The starting design was a 119-residue nanobody modeled against profilin, an actin-binding protein, from a caenogastropod snail.

Target sequence: MLELMTWSEIVDNLRTEGNLSMAAIFDLDGEKMAATQGITISKSEVQSLLNSLQIPCTNIYSLYIGGSTVKCMRLDDRTLIGRAPNEVFVAHRSNDVLICAYTPIGNDSSCLGSVKTFALKLNMQAIPGAVATPSLI

Starting nanobody: QVQLVESGGGLVQAGGTLKLSCAASGSIVSDLALAWYRQAPGKQRELVASIIYNGDTDYADSVKGRFTISKDNAENTLYLRMNSLKPEDTAVYYCKASVWEEYRLPKYWGQGTQVTVSS

Here is the predicted structure of the unmutated complex.
């Protein structure tokens, strides 16, 4: 089923489900796979995001993302949230991709929830052998 | 499954122009995340340019303003037009496609085409 989804369908579903301003999907090397209009996150910035997720830290820190400094906090080993004066940024790592989203201040929980729910769907479909035999399910 | 075949490499003088082609089969280029990479001798493979389904492009700083990535959905082909070539552009150039498949994000690579820029 997921094999039939285009990149456009993937990013449009994410944006619509979360009521997001912008969304993008990158591979784990930082190459852009799909994006809504207006995304300016560079490959080196994606690599910085992925590196920051590897550090088990609860401190607030700054990253340069999409042309602005964003105050970030790591929420768990896969998720960070960032704040700028007029926007919220969320980054979430799945098995194969990094999902990035922007949303207006006040939509933080919806954005975070939608990104995590979408990543869960990808992780479930990415488990090899999960559909190997019907008798195990 | 996607198969990629590069062509158009060769020897060219500094300041010259080349156009690389990457013919794709097994999938439609309009559905792919596509890129050109290059690898010079003794160096790591590096991203040169990328293009996604909606036509958005990204370029390495070293090639901005000189190289243009494009695709032709009717010919199922990815292109790299290289202008104002420099000796440091000498490398094997690879076509790459990324496809979202049922379980994974598999990546497909061409075999590469040699570009040599003499001074």

Numbering runs sequentially along each chain and follows no antibody scheme. The nanobody's CDR2 lay against the target strand from Met33 to Ala35, with binder Ile52 and Tyr53 providing the packing. From CDR3, Trp100 and Leu105 met the helix residue Trp7 on the target. Binder Lys96 and Lys107 formed salt bridges with an acidic target loop, while Asp58 paired with target Lys32.

All the structures and effects described here came from computation, with nothing measured in an experiment. Each variant was built on, and compared with, the best design so far, called the working design.

## Variant 1: V99P

V99P appeared to enhance binding in the model. In CDR3, Val99 had made no consistent target contact, and proline only grazed target Trp7. Other contacts shifted: framework residues Ala35 and Leu47 settled against target Glu31, and binder Asp58 traded its salt bridge for a hydrogen bond to the backbone of target Lys43. Proline restricts the backbone, so it may have helped by shaping the loop. V99P entered the working design.

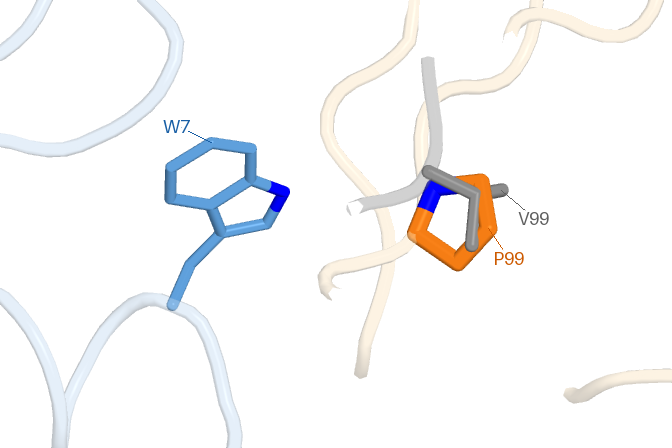
V99P beside target Trp7, with the old side chain in gray, the new one in orange and the target in blue. Throughout, dashed lines are the polar contacts of just the one model drawn; the discussion ignores those that don't recur across predictions.

## Variant 2: S98P

Against the working design, S98P was predicted to bind far worse. Ser98 in CDR3 had hydrogen-bonded to target Trp7 through its backbone, and the variant had no reliable pose. Proline lacks an amide hydrogen and adds a rigid ring, which probably fitted poorly this close to the target. Serine stayed.

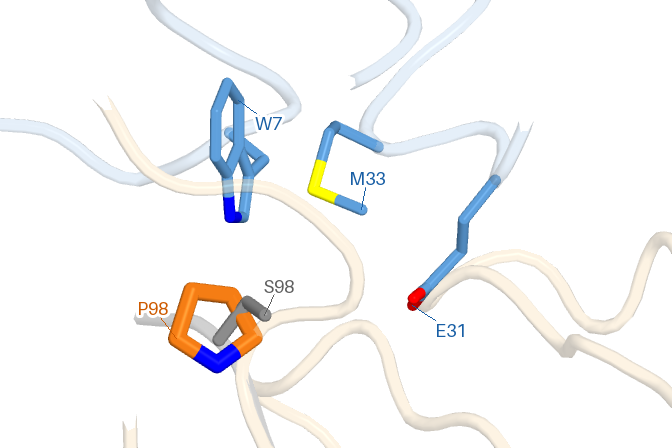
S98P overlaid on the earlier pose, near target Trp7, Glu31 and Met33.

## Variant 3: E102D

For E102D, the computed result was a large loss of binding. The model could not place the nanobody with confidence, although Glu102 in CDR3 had held no stable target contact and aspartate keeps its charge. The contacts do not explain this result, and the mutation was dropped.

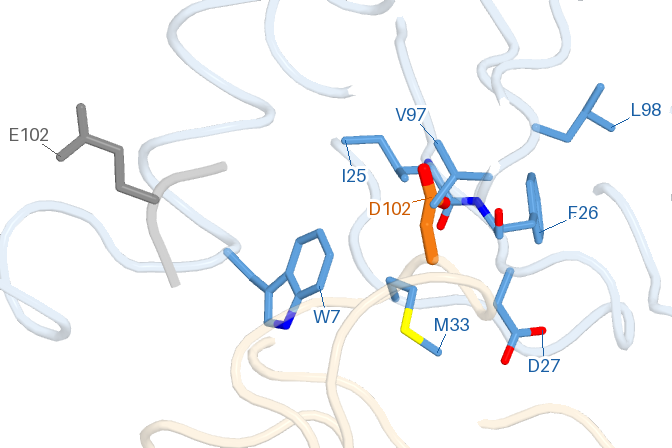
E102D overlaid on the earlier pose, with target Trp7, Asp27, Met33 and Val97.

## Variant 4: D58G

D58G produced much weaker predicted binding, with no dependable pose. Asp58 in CDR2 had been hydrogen-bonded to the backbone of target Lys43. Glycine has no side chain to make that bond and also loosens the backbone, and either effect could have mattered. Asp58 was kept.

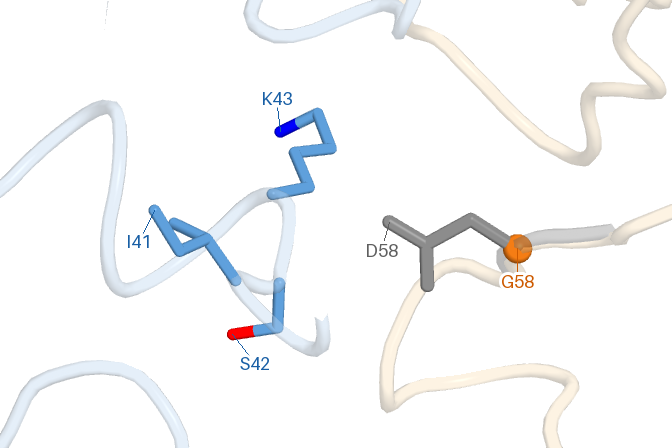
D58G overlaid on the earlier pose, beside target Ile41, Ser42 and Lys43.

## Variant 5: S50N/I52M

When S50N/I52M was modeled, it appeared to impair binding severely. Both positions are in CDR2, where Ser50 had rested against target Glu31 and Ile52 against target Lys32, Met33 and Ala34. No convincing complex emerged. Asparagine is bulkier than serine and methionine more flexible than isoleucine, so either might have disturbed the fit along the strand. Neither was retained.

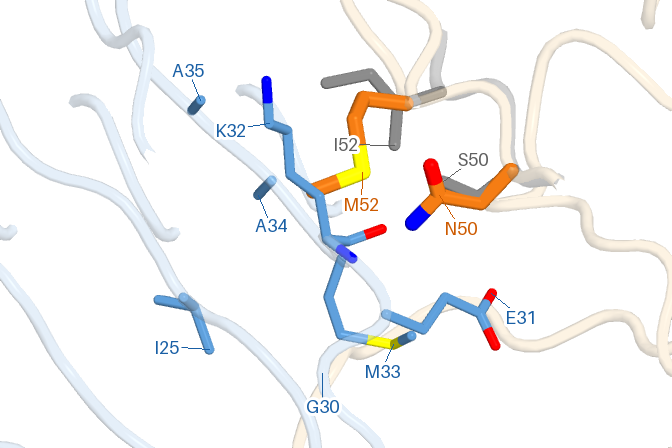
S50N/I52M overlaid on the earlier pose, along target Glu31 to Ala35.

## Variant 6: S50G

Compared with the working design, S50G was expected to bind far more weakly. It removed the small side chain that touched target Glu31, and the pose became uncertain. Serine may support the local shape of CDR2 as well as supplying that modest contact. It remained in place.

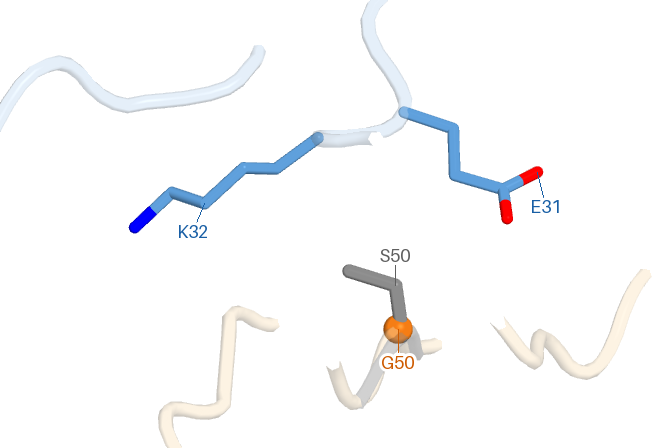
S50G overlaid on the earlier pose, next to target Glu31 and Lys32.

## Variant 7: E101I/Y103F

The prediction for E101I/Y103F was a steep drop in binding. In CDR3, Glu101 had no regular partner, while Tyr103 lay against target Lys121. The pair removed a charge and a hydroxyl, making the loop more hydrophobic, and yielded no trustworthy pose. The two effects could not be separated, and both mutations were discarded.

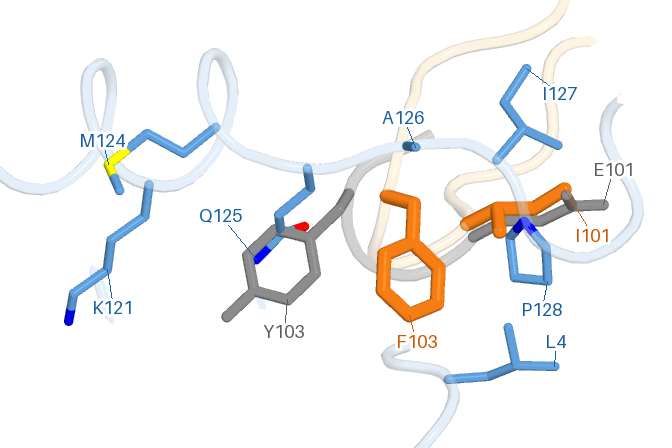
E101I/Y103F with target Leu4, Lys121 and Met124 to Pro128.

## Variant 8: Y53F/Y103G

Y53F/Y103G gave much tighter predicted binding. In CDR2, Phe53 kept the tyrosine's packing on target Trp7, Ser8 and Ala34 but lost its hydrogen bond to the backbone of target Ala35, a backbone that binder Asp56's neighborhood still engaged through Asn54. In CDR3, Gly103 gave up the contact with target Lys121 and lightly brushed Asp96, Leu122, Gln125 and Ala126.

Elsewhere, binder Asp58 regained its salt bridge to target Lys32 as Asp56 lost one, and the framework packing on target Glu31 disappeared. Removing a large ring may have let CDR3 settle closer, although neither mutation can be credited alone. Both joined the working design.

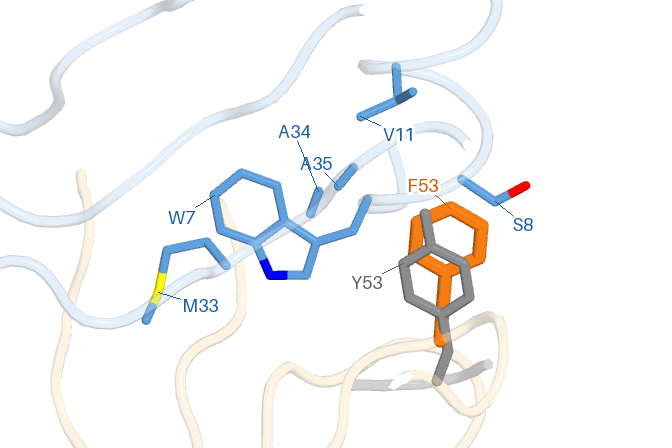
Y53F among target Trp7, Ser8, Val11 and Met33 to Ala35.

## Variant 9: S50F/L105F

In the model, S50F/L105F appeared to weaken binding sharply, leaving no credible pose. Binder Ser50 no longer had a steady contact, but Leu105 in CDR3 was nestled against target Trp7, Asp27 and Met33. A rigid aromatic ring may have been too large at either position. The pair was set aside.

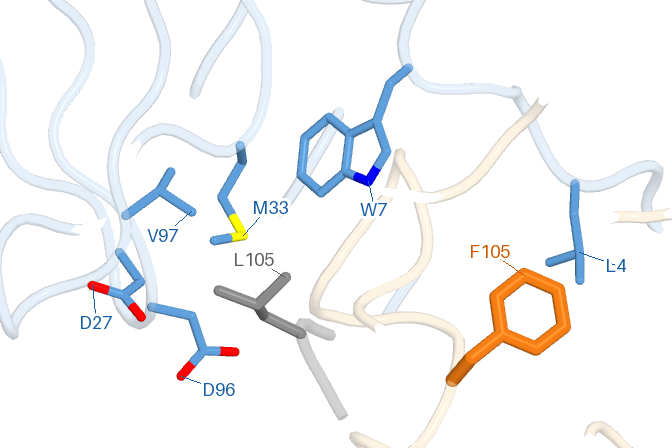
L105F overlaid on the earlier pose, near target Trp7, Asp27, Met33 and Asp96.

## Variant 10: D31W/F53L

Relative to the working design, D31W/F53L was computed to bind far worse. Asp31 in CDR1 had touched target Thr6, and binder Phe53 had covered target Trp7, Ser8 and Ala34. The variant could not be placed reliably. Added bulk at position 31 or the loss of a flat ring at 53 could account for that, and neither change was kept.

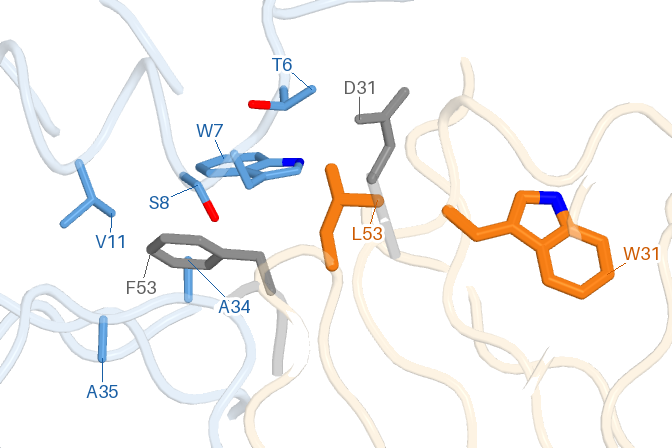
D31W/F53L with target Thr6, Trp7, Ser8, Val11 and Ala34.

## Variant 11: I52W/G103M

For I52W/G103M, the modeled outcome was a large loss, with no settled pose. Binder Ile52 had fitted along the target from Lys32 to Ala35, and Gly103 had skimmed the helix around target Leu122. Both replacements add considerable volume, so crowding at one or both sites is plausible. The working design was unchanged.

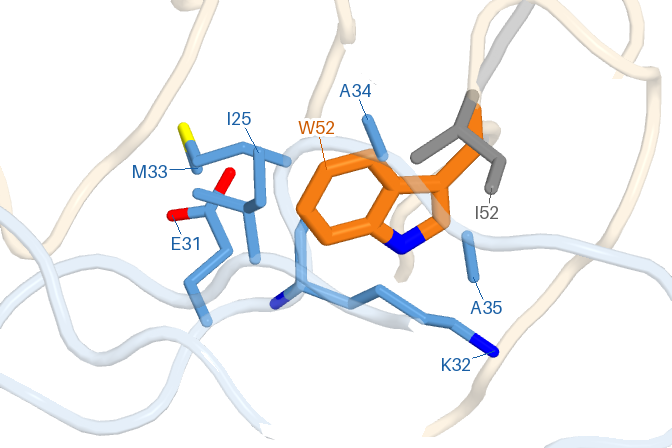
I52W overlaid on the earlier pose, against target Glu31 to Ala35.

## Variant 12: D31P/D58T

D31P/D58T led to far weaker predicted binding and an uncertain pose. Proline constrained CDR1 where Asp31 had met target Thr6, and neutral threonine could not replace the salt bridge from Asp58 to target Lys32. Together with D58G, this suggests that aspartate matters at 58, though the proline may have contributed. Both aspartates stayed.

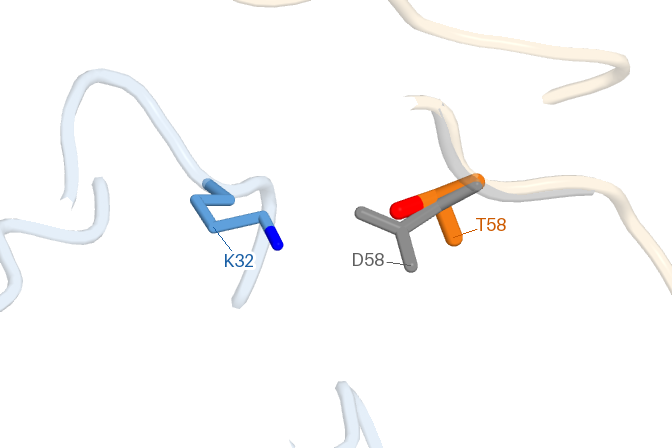
D58T overlaid on the earlier pose, beside target Lys32.

## Variant 13: D56G/K96R

Modeling D56G/K96R suggested a severe impairment of binding. Asp56 in CDR2 had only grazed target Lys32, Thr36 and Gln37, whereas Lys96 in CDR3 bridged target Asp27 and Glu31. No reliable complex formed. Arginine keeps the charge, but its broader tip may not suit that acidic pair, and glycine may have loosened CDR2. Neither was adopted.

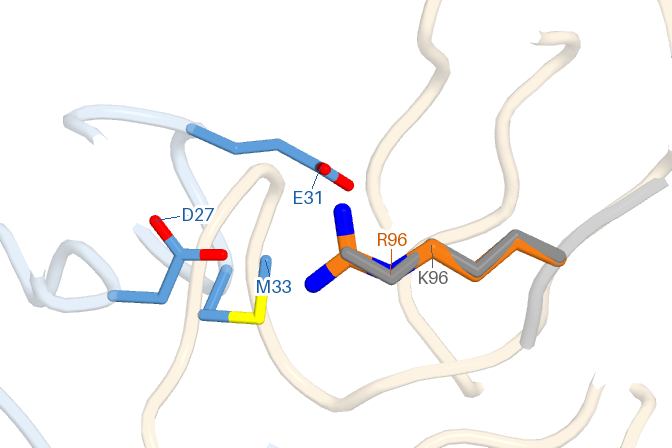
K96R overlaid on the earlier pose, with target Asp27, Glu31 and Met33.

## Variant 14: F53E

Set against the working design, F53E was predicted to bind worse. Binder Glu53 hydrogen-bonded to target Thr6 and to the backbone of Trp7 and Ser8, but it lost the ring's packing on Trp7 and Ala34. The start of a helix often welcomes a carboxylate, yet here the new bonds apparently did not repay the lost hydrophobic contact. Phe53 remained.

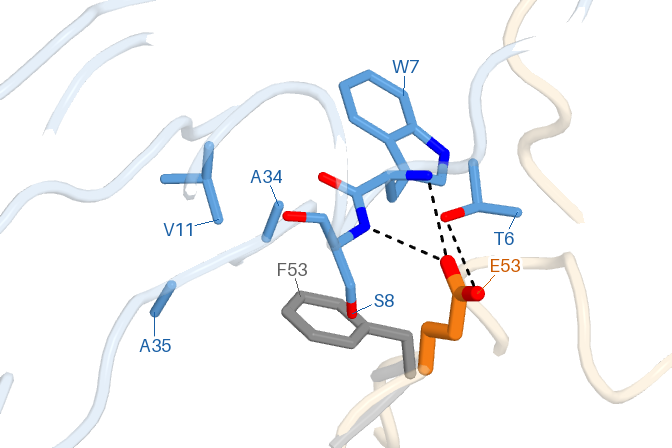
F53E near target Thr6, Trp7, Ser8 and Ala34.

## Variant 15: P106V

The computed result for P106V was a gain in binding. Neither proline nor valine at this CDR3 position made a steady target contact. However, binder Trp100 and Arg104 now packed against target Asp96, and Leu105 reached it with a backbone hydrogen bond. Releasing the proline's constraint probably let these neighbors approach the target. P106V was carried forward.

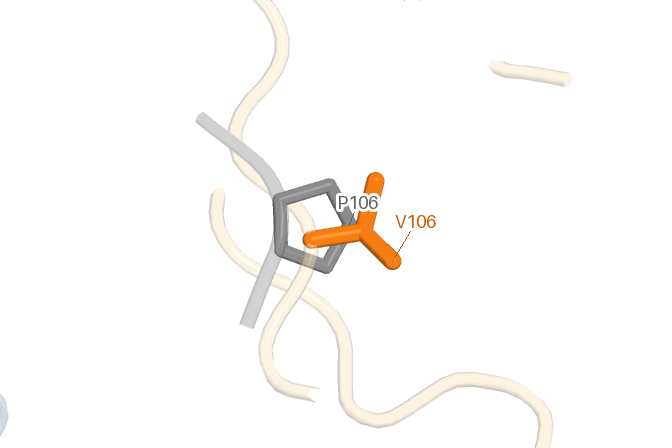
P106V, with no target residue close enough to be drawn.

## Variant 16: E102L

E102L left predicted binding about the same. Binder Glu102 by now shared a backbone-to-backbone hydrogen bond with target Ala126, which leucine preserved. Leucine added packing on target Leu2, while binder Arg104 lost its packing on target Asp96. A backbone bond can survive a change of side chain, though that leaves the earlier E102D result unexplained. Glu102 was kept.

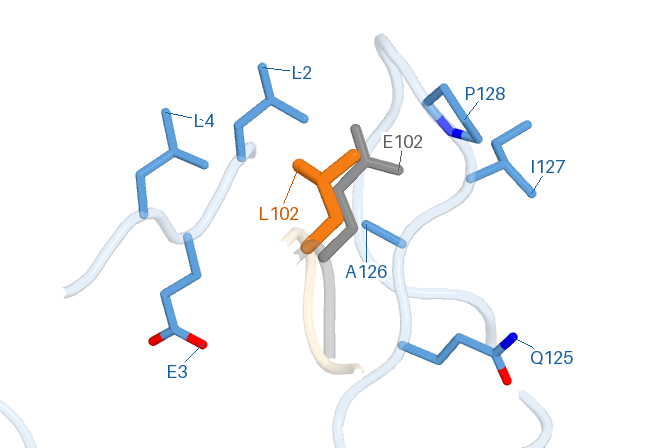
E102L between target Leu2 to Leu4 and Gln125 to Pro128.

## Variant 17: F53Y/W100F

As modeled, F53Y/W100F appeared to impair binding greatly. Binder Tyr53 recovered the hydrogen bond to the backbone of target Ala35 but lacked the contact Phe53 now had with target Val11. Binder Phe100 still packed on target Trp7, Ile10 and Leu122, yet lost tryptophan's contacts with Asp96 and Val97 and its hydrogen bond to Gln125. The smaller ring, which has no NH donor, is a likely contributor, although it was not tested alone. Both mutations were dropped.

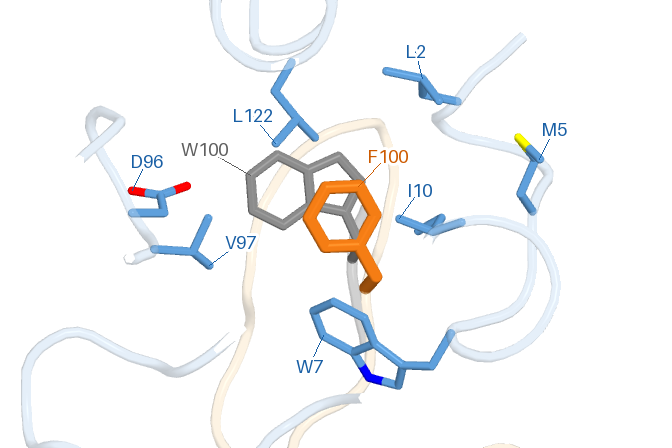
W100F among target Trp7, Ile10, Asp96, Val97 and Leu122.

## Variant 18: S98I

Next to the working design, S98I was expected to bind far worse. Binder Ser98 had combined its backbone bond to target Trp7 with packing on target Met33, and isoleucine left no dependable pose. Since proline had also fared badly here, the site probably has room for only a small side chain. Serine was retained.

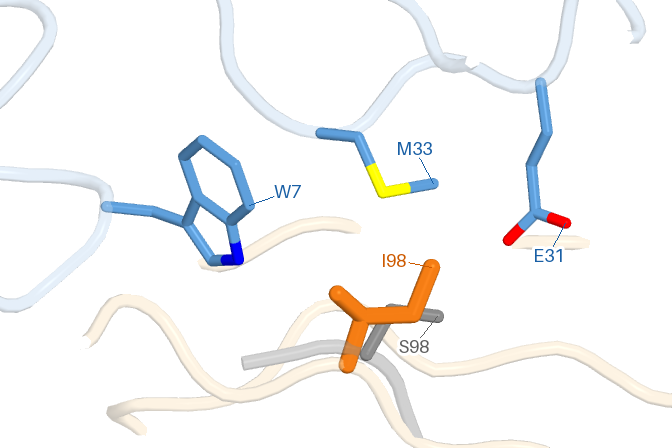
S98I overlaid on the earlier pose, near target Trp7, Glu31 and Met33.

## The final design

The best design was variant 15, carrying Y53F/V99P/Y103G/P106V. It was predicted to bind far better than the start, with a confidently modeled interface.

Final nanobody: QVQLVESGGGLVQAGGTLKLSCAASGSIVSDLALAWYRQAPGKQRELVASIIFNGDTDYADSVKGRFTISKDNAENTLYLRMNSLKPEDTAVYYCKASPWEEGRLVKYWGQGTQVTVSS

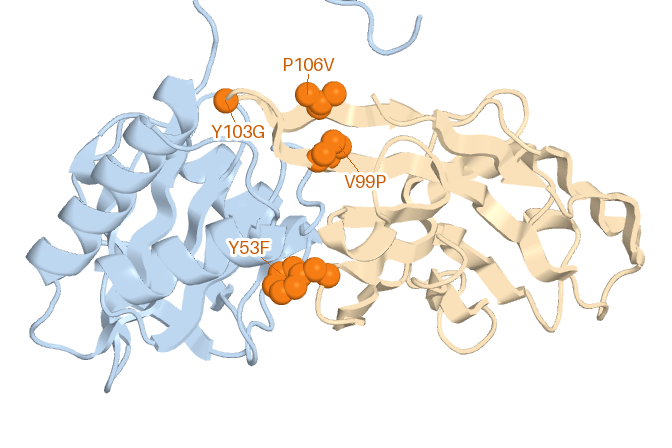
The final complex, with the target in pale blue, the binder in pale orange and the mutated side chains as orange spheres.

The predictions favor a binder that surrounds target Trp7 and Met33 with closely fitted side chains. That meant an aromatic ring at binder position 53, isoleucine at 52 along the target strand, leucine at 105 and a small serine at 98. Tryptophan at 100 spanned the target's hydrophobic Ile10, Val97 and Leu122 while hydrogen-bonding to Gln125.

Around this core, the models favor complementary charges: binder Lys96 and Lys107 facing the target's Asp27, Asp29 and Glu31 loop, binder Asp58 facing target Lys32, and binder Arg104 facing target Asp96. CDR3 shape also seemed to count, with proline preferred at 99 and valine at 106 despite little direct contact, and glycine at 103 favored alongside Phe53.

The predictions argue against replacing Ser50, Asp58 or Ser98, shortening Glu102 to aspartate, or trading the ring at 53 for a charge. Added bulk at 52 or 105 and a smaller ring at 100 also look unfavorable, though each was seen only alongside a second mutation.